Engineer: The target is a bacterial protein described as a nucleotidyltransferase substrate binding protein like protein. Its sequence is: MYDLSLLKEKLQQINDALSRIEKRSSAVKAPADFMKTDANQDKLDAIAMLLIAIGESFKKIDKETEGSFLKKYPEIDWKGVIGVRHVLAHDYFDIDVEEIYKICKQDIPVLRKVISRMLSEMK

The binder is a nanobody of 121 residues, starting as: QVQLVETGGGLVQPGGSLRLSCTASGFTISDYVMNWVRQAPGKGLEWLSSILGSLNIKLYADSVKGRFTISRDNAKNTLYLQMNSLQPDDTAVYFCAKNESRDRNDEELYWGQGTQVTVSS

Predicted starting complex, target first:
Amino acid sequence: MYDLSLLKEKLQQINDALSRIEKRSSAVKAPADFMKTDANQDKLDAIAMLLIAIGESFKKIDKETEGSFLKKYPEIDWKGVIGVRHVLAHDYFDIDVEEIYKICKQDIPVLRKVISRMLSEMK
Amino acid sequence: QVQLVETGGGLVQPGGSLRLSCTASGFTISDYVMNWVRQAPGKGLEWLSSILGSLNIKLYADSVKGRFTISRDNAKNTLYLQMNSLQPDDTAVYFCAKNESRDRNDEELYWGQGTQVTVSS
């Protein structure tokens, strides 16, 4: 049994984090753009940190709901979301700019739509 | 030059299965949103499924959910559509399509030549 009020609160926090990722990536037109300036490298680092936090937040949701909530939204590979840190880097110090760019431009827009639907379905 | 070649179509009885393949050249399929679309005789284009992103998101039209499965083999640069429980109204030309840009929201598509699927007893 899980607390729907707490779940809704966590989903709102995730939604806010996704919005922050989209804002930081909005001017980036190619993966290499992340590396062109110190300001863009700061955006890359912030996006990576937000993605890891999102993955950990979904891991906690999945555990607390005993797998019953996220399975309602099968268009998302939740194992991939939860384990996103493994996609972000080749090793501890080598961020995969290509994968982060693809996440920002392809995955994030769909994930935002799914989160919005989750929130609307939870009164 | 971008090229998409669909194979695997054919004649199948109702309730049967087929697996469509789409071999891509001139680009890396894992970089783009990839789609399956069909056109039944005398009808418009119907989007069926997309696969995208680093998190491998798979989207399906309600008409095919539970029966069709999209997948890709990045090593072979090939997109697949596994079609189960086929019915006569699944008869159509099936197209593989690539979004023109890497952005999910870009609606411009590049099309293959298509492969015919006919479901008939």
């Amino acid at each position: 049994m899980y607390d729907l009020s707490l779940l809704k609160e966590k989903l709102q926090q995730i939604n806010d984090a996704l919005s922050r990722i989209e804002k930081r990536s909005s001017a980036v037109k190619a993966p290499a753009d992340f590396m062109k300036t110190d300001a863009n490298q700061d955006k890359l680092d912030a996006i990576a940190m937000l993605l890891i936090a999102i993955g950990e937040s979904f891991k906690k949701i999945d555990k607390e709901t005993e797998g019953s909530f996220l399975k309602k939204y099968p268009e998302i590979d939740w194992k991939g979301v939860i384990g996103v840190r493994h996609v972000l880097a080749h090793d501890y110090f080598d961020i995969d700019v290509e994968e982060i760019y693809k996440i920002c431009k392809q995955d994030i827009p769909v994930l935002r739509k799914v989160i919005s639907r989750m929130l609307s379905e939870m009164k | 030059q971008v090229q998409l070649v669909e194979t695997g179509g054919g004649l199948v009885q109702p309730g049967g299965s087929l697996r469509l393949s789409c071999t891509a050249s001139g680009f890396t399929i894992s970089d783009y949103v990839m789609n399956w679309v069909r056109q039944a005789p005398g009808k418009g284009l119907e989007w069926l499924s997309s696969i995208l992103g680093s998190l491998n998101i798979k989207l399906y039209a309600d008409s095919v959910k539970g029966r069709f499965t999209i997948s890709r083999d990045n090593a072979k640069n090939t997109l697949y559509l596994q079609m189960n429980s086929l019915q006569p109204d699944d008869t159509a030309v099936y197209f593989c399509a690539k979004n023109e840009s890497r952005d999910r929201n870009d609606e411009e598509l590049y099309w293959g030549q298509g492969t015919q699927v006919t479901v008939s007893s």

Where does it sit on the target?

Analyst: On a mostly helical surface that includes target V81 and the stretch from E98 to V110, beside a loop carrying E75 and I76. Numbering is sequential along each chain, with no antibody scheme applied. All the structures and binding effects here are computed, not measured.

Engineer: The first round is L52K, in the binder's CDR2 loop, where the leucine rests against target Q106. Does it undermine what the parent sequence, meaning the best design so far, already does well?

Analyst: Yes, it severely undermines predicted binding, so L52 stays. The variant cannot be placed reliably on the target. With no contacts to read, I can only infer that a charge is poorly accommodated where the nonpolar leucine sits.

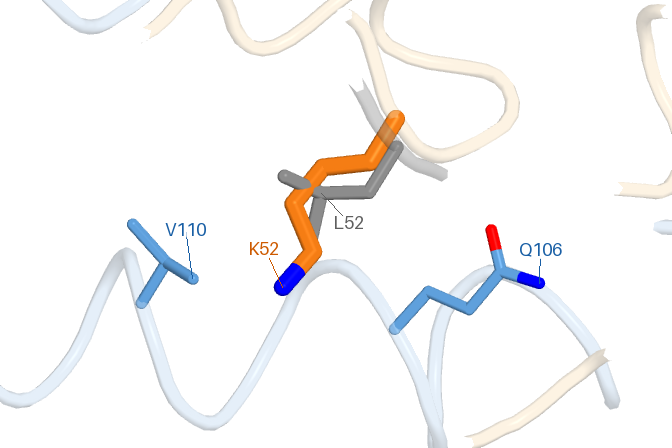
L52K with target Q106 and V110, showing the old side chain in gray, the new one in orange and target residues in blue. Here and below, any dashes link polar atoms that lie close in one sampled model; only those that persist from model to model count as bonds in the text.

Engineer: Binder L55, also in CDR2, lies against target V81 and D107, and its backbone hydrogen-bonds to D107. Say whether L55F hurts or helps.

Analyst: It helps in the prediction, and joins the parent sequence. Phenylalanine keeps those contacts, reaches target G80, V84 and I103, and gains a backbone hydrogen bond with D77. The larger ring probably fills this mostly hydrophobic patch more completely.

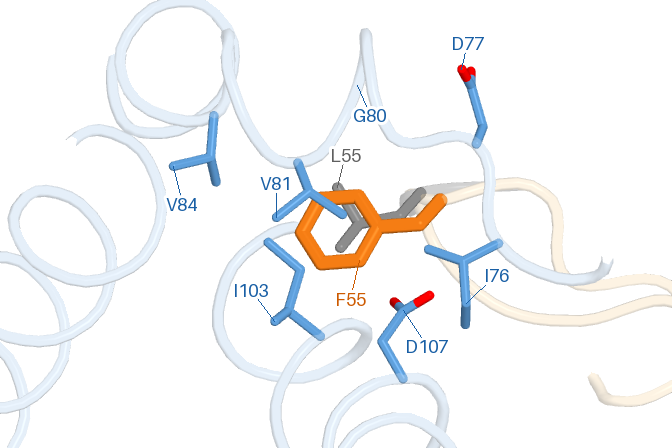
L55F with target D77, G80, V81, V84, I103 and D107.

Engineer: The backbone of binder K58 hydrogen-bonds to that of E75 in the target's loop. Is K58Y likely to be harmful?

Analyst: Yes, it is predicted to be harmful, and K58 stays. The backbone bond survives, so the contacts don't explain the loss. A positive side chain may simply suit the acidic loop better.

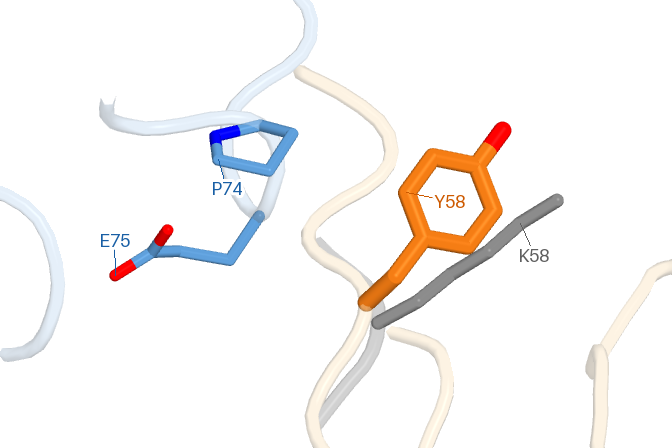
K58Y beside target P74 and E75.

Engineer: In CDR3, binder R102 touches target P31, forms a salt bridge with E98 and bonds through its backbone to Q106. Can R102M be regarded as beneficial?

Analyst: No, it is computed to be highly detrimental, and is dropped. No dependable bound arrangement emerges. Methionine cannot form the salt bridge, but that alone doesn't establish the cause.

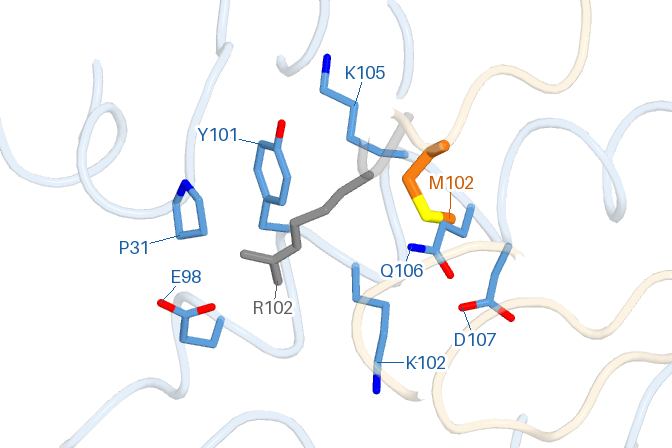
R102M laid onto the earlier design's pose, with target P31, E98, Y101 and Q106.

Engineer: Next come N56V and R104V together. Binder N56 only grazes target E75, D77 and D107. Binder R104 pairs backbones with target K105, touches Q106 and lies near the positive K113. Do they undermine the parent sequence?

Analyst: No, they build on its predicted binding, and both carry forward. Binder V56 remains peripheral, while V104 keeps the backbone bond and rests on target Q106 and P109. Less charge repulsion and added nonpolar contact could explain the gain, though this round cannot separate the substitutions.

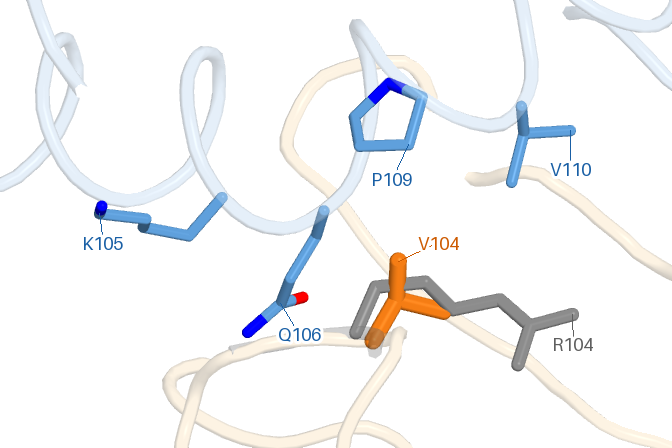
R104V with target K105, Q106, P109 and V110.

Engineer: With binder V104 now against target Q106 and P109, does V104N hurt or help?

Analyst: It hurts modelled binding, so valine stays. Asparagine holds the backbone bond to target K105 and adds a hydrogen bond to the backbone of Q106, but loses the packing. A polar group must shed water to bond, and here the exchange seems worth less than nonpolar contact.

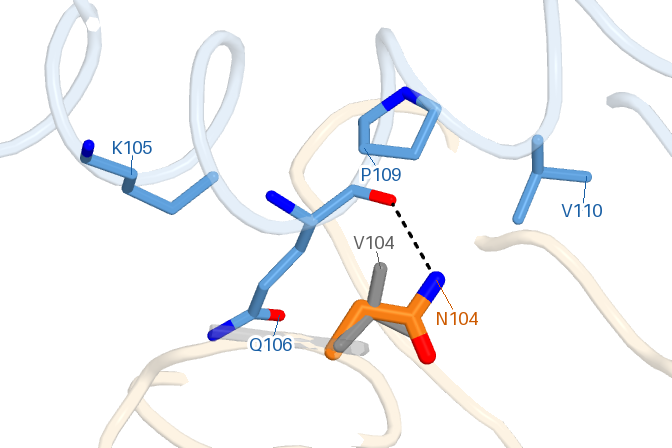
V104N with target K105, Q106, P109 and V110.

Engineer: Binder I57, in CDR2, nestles against target I76, D107 and V110. Is I57K likely to do harm?

Analyst: Yes, the predicted harm is large, and I57 is retained. Lysine merely brushes target E75 and D77. Binder S54 loses its packing and K58 its backbone bond, while binder V56 picks up target D107 and V110, and binder N105 meets target P109. Putting a charge on a hydrophobic patch apparently shifts the wider interface.

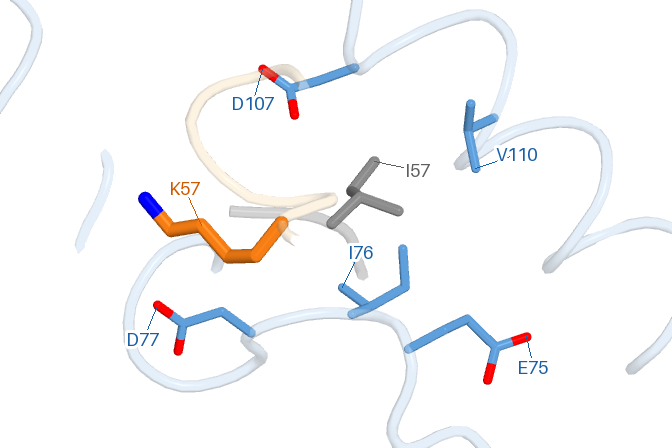
I57K with target E75, I76, D77, D107 and V110.

Engineer: V56N restores the binder's original asparagine, where valine hardly reaches target E75 and D107. Can that be regarded as beneficial?

Analyst: Yes, the prediction finds it beneficial, and N56 returns to the parent sequence. It only skims target E75, D77 and D107, so contacts offer little explanation, though a polar residue may suit this acidic edge. The result also assigns the earlier paired gain to R104V.

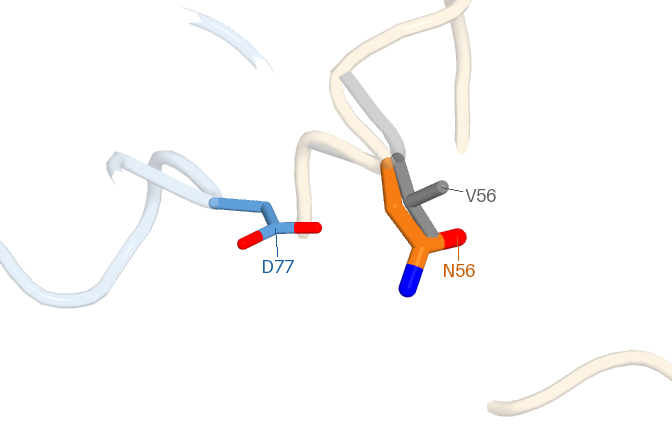
V56N near target D77.

Engineer: Binder L52 still leans on target Q106. Does L52Y undermine that arrangement?

Analyst: Yes, expected binding weakens, and leucine stays. Tyrosine touches both target Q106 and V110, so extra contact is no guarantee of improvement. Given the lysine result too, the position may prefer a moderately sized, wholly nonpolar side chain.

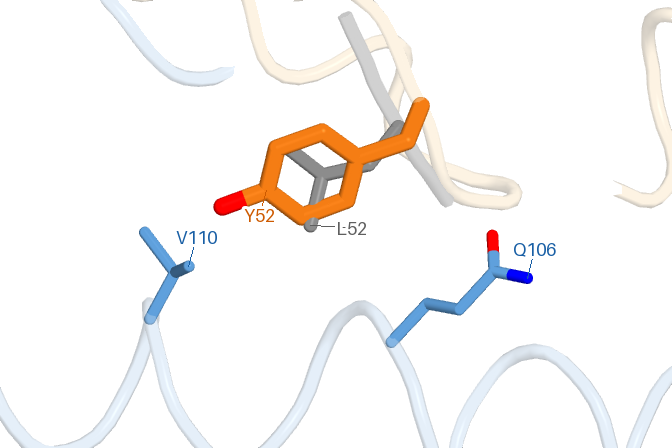
L52Y with target Q106 and V110.

Engineer: Binder R102 now lies along target Y101, still with its salt bridge to E98 and backbone bond to Q106. Say whether R102Q hurts or helps.

Analyst: Neither, by the prediction, so the parent sequence stands. Glutamine gives up the salt bridge but keeps the contacts with target Y101 and Q106. The charge pair therefore looks dispensable, at least in this background.

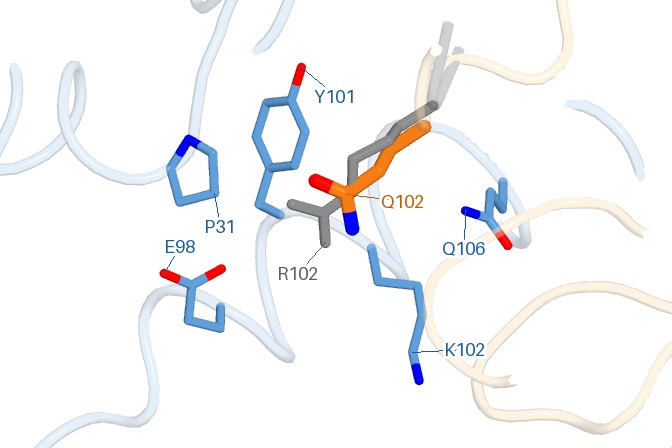
R102Q with target E98, Y101, K102 and Q106.

Engineer: This round combines R102M and V104Y. Binder R102 engages target E98, Y101 and Q106, while binder V104 engages target K105, Q106 and P109. Is the pair likely to be harmful?

Analyst: No, it is predicted to be neutral, and neither is adopted. Both backbone bonds persist. Methionine lies against target Y101 and K102, tyrosine against P109 and V110, and binder L59 loses its contact with target E75. Methionine's earlier failure thus seems to depend on context, though we can't say that tyrosine is what rescues it.

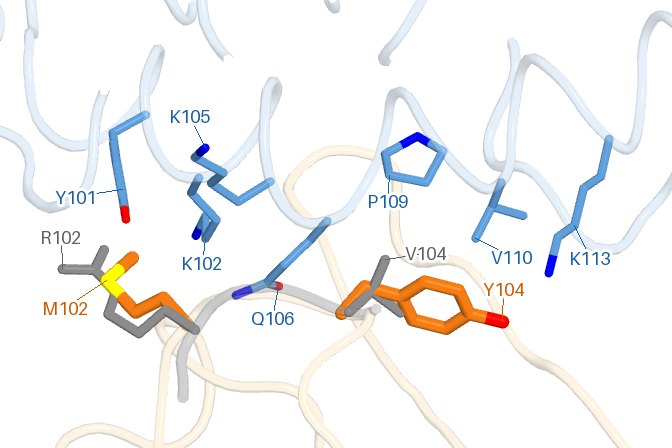
R102M and V104Y with target Y101, K102, K105, Q106, P109 and V110.

Engineer: R102T puts a short, branched residue where the binder's arginine reaches target E98 and Y101. Can it be considered beneficial?

Analyst: No, it is detrimental to computed binding, and is set aside. Only the backbone bond to target Q106 remains. Both tolerated variants at this position keep contact with target Y101, which suggests that threonine lacks the necessary reach.

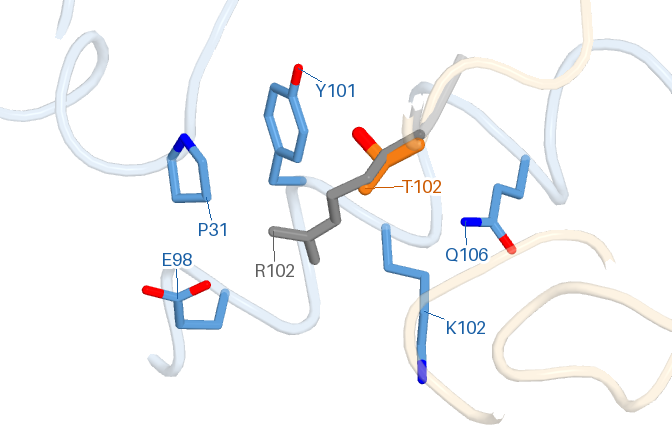
R102T with target E98, Y101, K102 and Q106.

Engineer: In CDR2, binder S54 hydrogen-bonds to target E99, fits against E99 and I103, and bonds through its backbone to D107. Does S54P undermine the parent sequence?

Analyst: No, it keeps pace in the prediction, without displacing serine. Proline loses both hydrogen bonds and sits against target K102 and I103. Binder S30 loses its bond to target K102, while binder D31 gains a salt bridge to that lysine but approaches the like-charged target E98. These changes may roughly cancel.

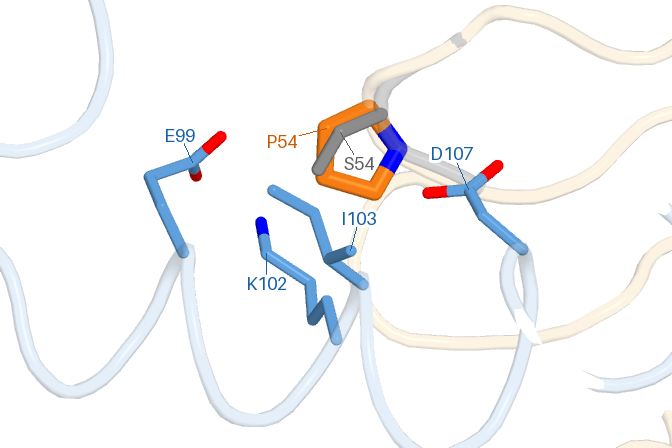
S54P with target E99, K102, I103 and D107.

Engineer: S54W replaces that same serine beside target E99 and I103. Does it hurt or help?

Analyst: It hurts predicted binding, so S54 stays. Tryptophan keeps the packing and the backbone bond to target D107, but not the hydrogen bond to E99. Binder F55 also loses its backbone bond with target D77, so the bulk probably disturbs its neighbour.

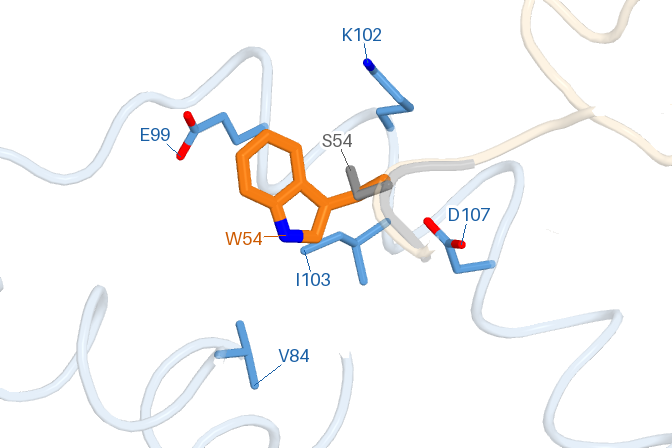
S54W with target V84, E99, K102, I103 and D107.

Engineer: Binder D103, in CDR3, rests against target K105. Is D103E likely to be harmful?

Analyst: No, it is expected to be neutral, and D103 is kept. Glutamate touches the same lysine with the same charge, so the extra length appears to matter little.

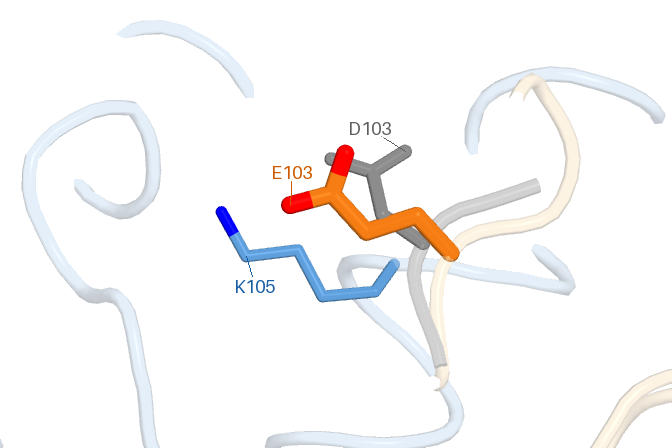
D103E beside target K105.

Engineer: Can D103Y, which trades that acid beside target K105 for an aromatic ring, be regarded as beneficial?

Analyst: No, it is strongly detrimental in the model, and is discarded. Tyrosine lies against target Y101 instead. Binder V104 loses its backbone bond with target K105, and binder V33 and L59 lose contact with target Q106 and E75 respectively. Added bulk, lost charge or both may unseat CDR3, with effects reaching the other loops.

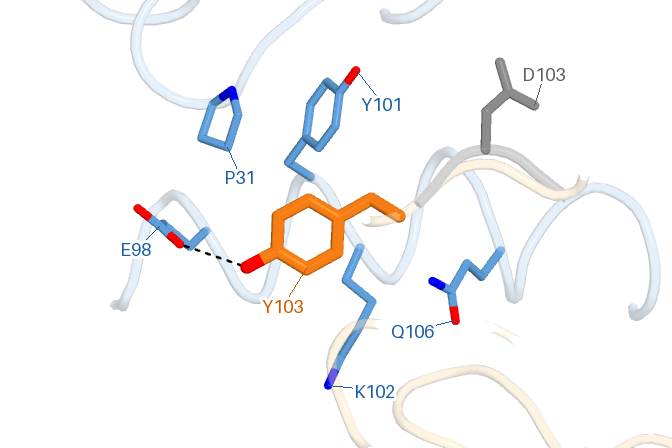
D103Y, with the old binder laid onto the new pose, near target E98, Y101, K102 and Q106.

Engineer: In CDR1, binder Y32 makes only glancing contact with target Q106. Does Y32S undermine anything?

Analyst: No, predicted binding holds about level, and the parent sequence is unchanged. Serine is just as marginal to target Q106, suggesting that the ring contributes little to the interface.

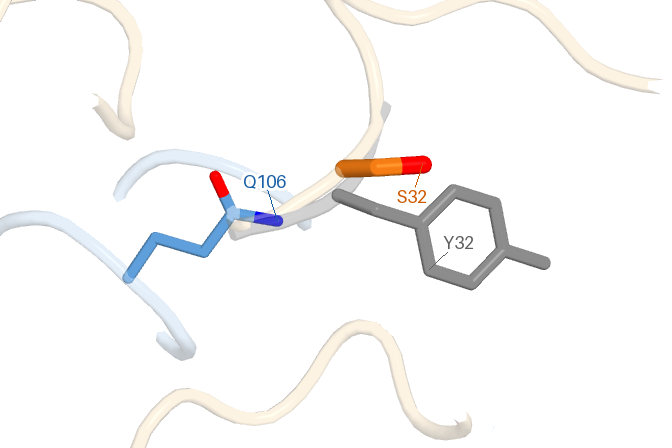
Y32S near target Q106.

Engineer: Binder F55 contacts target G80, V81, V84, I103, D107 and L111, with backbone bonds to D77 and D107. Say whether F55T hurts or helps.

Analyst: It hurts computed binding badly, so F55 stays. Threonine adds a hydrogen bond to target D107, but loses V84, I103, L111 and the bond with D77. Together with the leucine comparison, this suggests that hydrophobic filling matters more here than another polar contact.

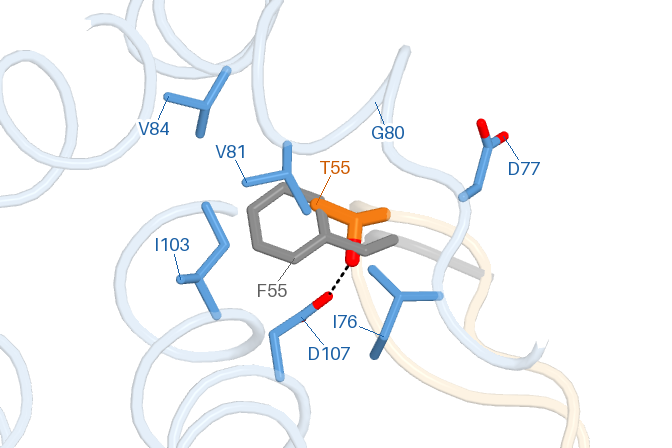
F55T with target D77, G80, V81, V84, I103 and D107.

Engineer: Which design comes out best overall?

Analyst: The one from round eight, which differs from the start by L55F and R104V. It is predicted to bind far better than the start, with a confidently modelled interface. Its sequence is: QVQLVETGGGLVQPGGSLRLSCTASGFTISDYVMNWVRQAPGKGLEWLSSILGSFNIKLYADSVKGRFTISRDNAKNTLYLQMNSLQPDDTAVYFCAKNESRDVNDEELYWGQGTQVTVSS

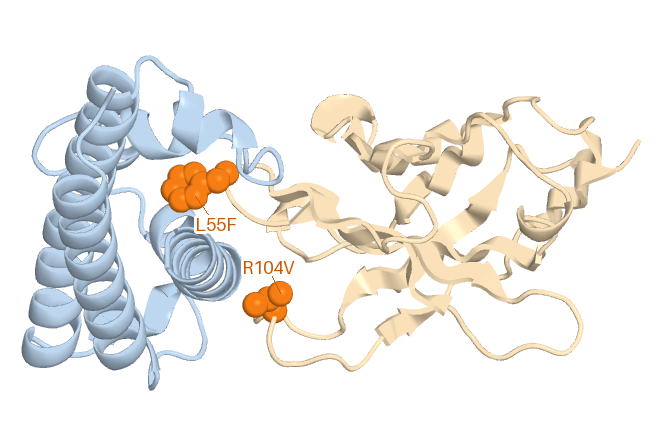
The whole final complex, with the target pale blue, the binder pale orange and the side chains changed by L55F and R104V as orange spheres.

Engineer: What does this target want from a binder?

Analyst: The predictions favor a hydrophobic CDR2, with an aromatic ring at binder position 55 against target V81, V84, I103 and L111, isoleucine at 57 against target I76 and V110, and leucine at 52. Around these, the binder's backbone hydrogen-bonds to target Q106, D107 and the acidic loop. Binder position 54 does best small, 56 as asparagine and 58 as lysine.

In CDR3 they favor enough length at 102 to reach target Y101, an acidic residue at 103 beside target K105, and valine at 104 against target P109. They argue against lysine at binder positions 52 or 57, large aromatics at 52, 54, 58 or 103, and trading nonpolar packing at 55 or 104 for a hydrogen bond.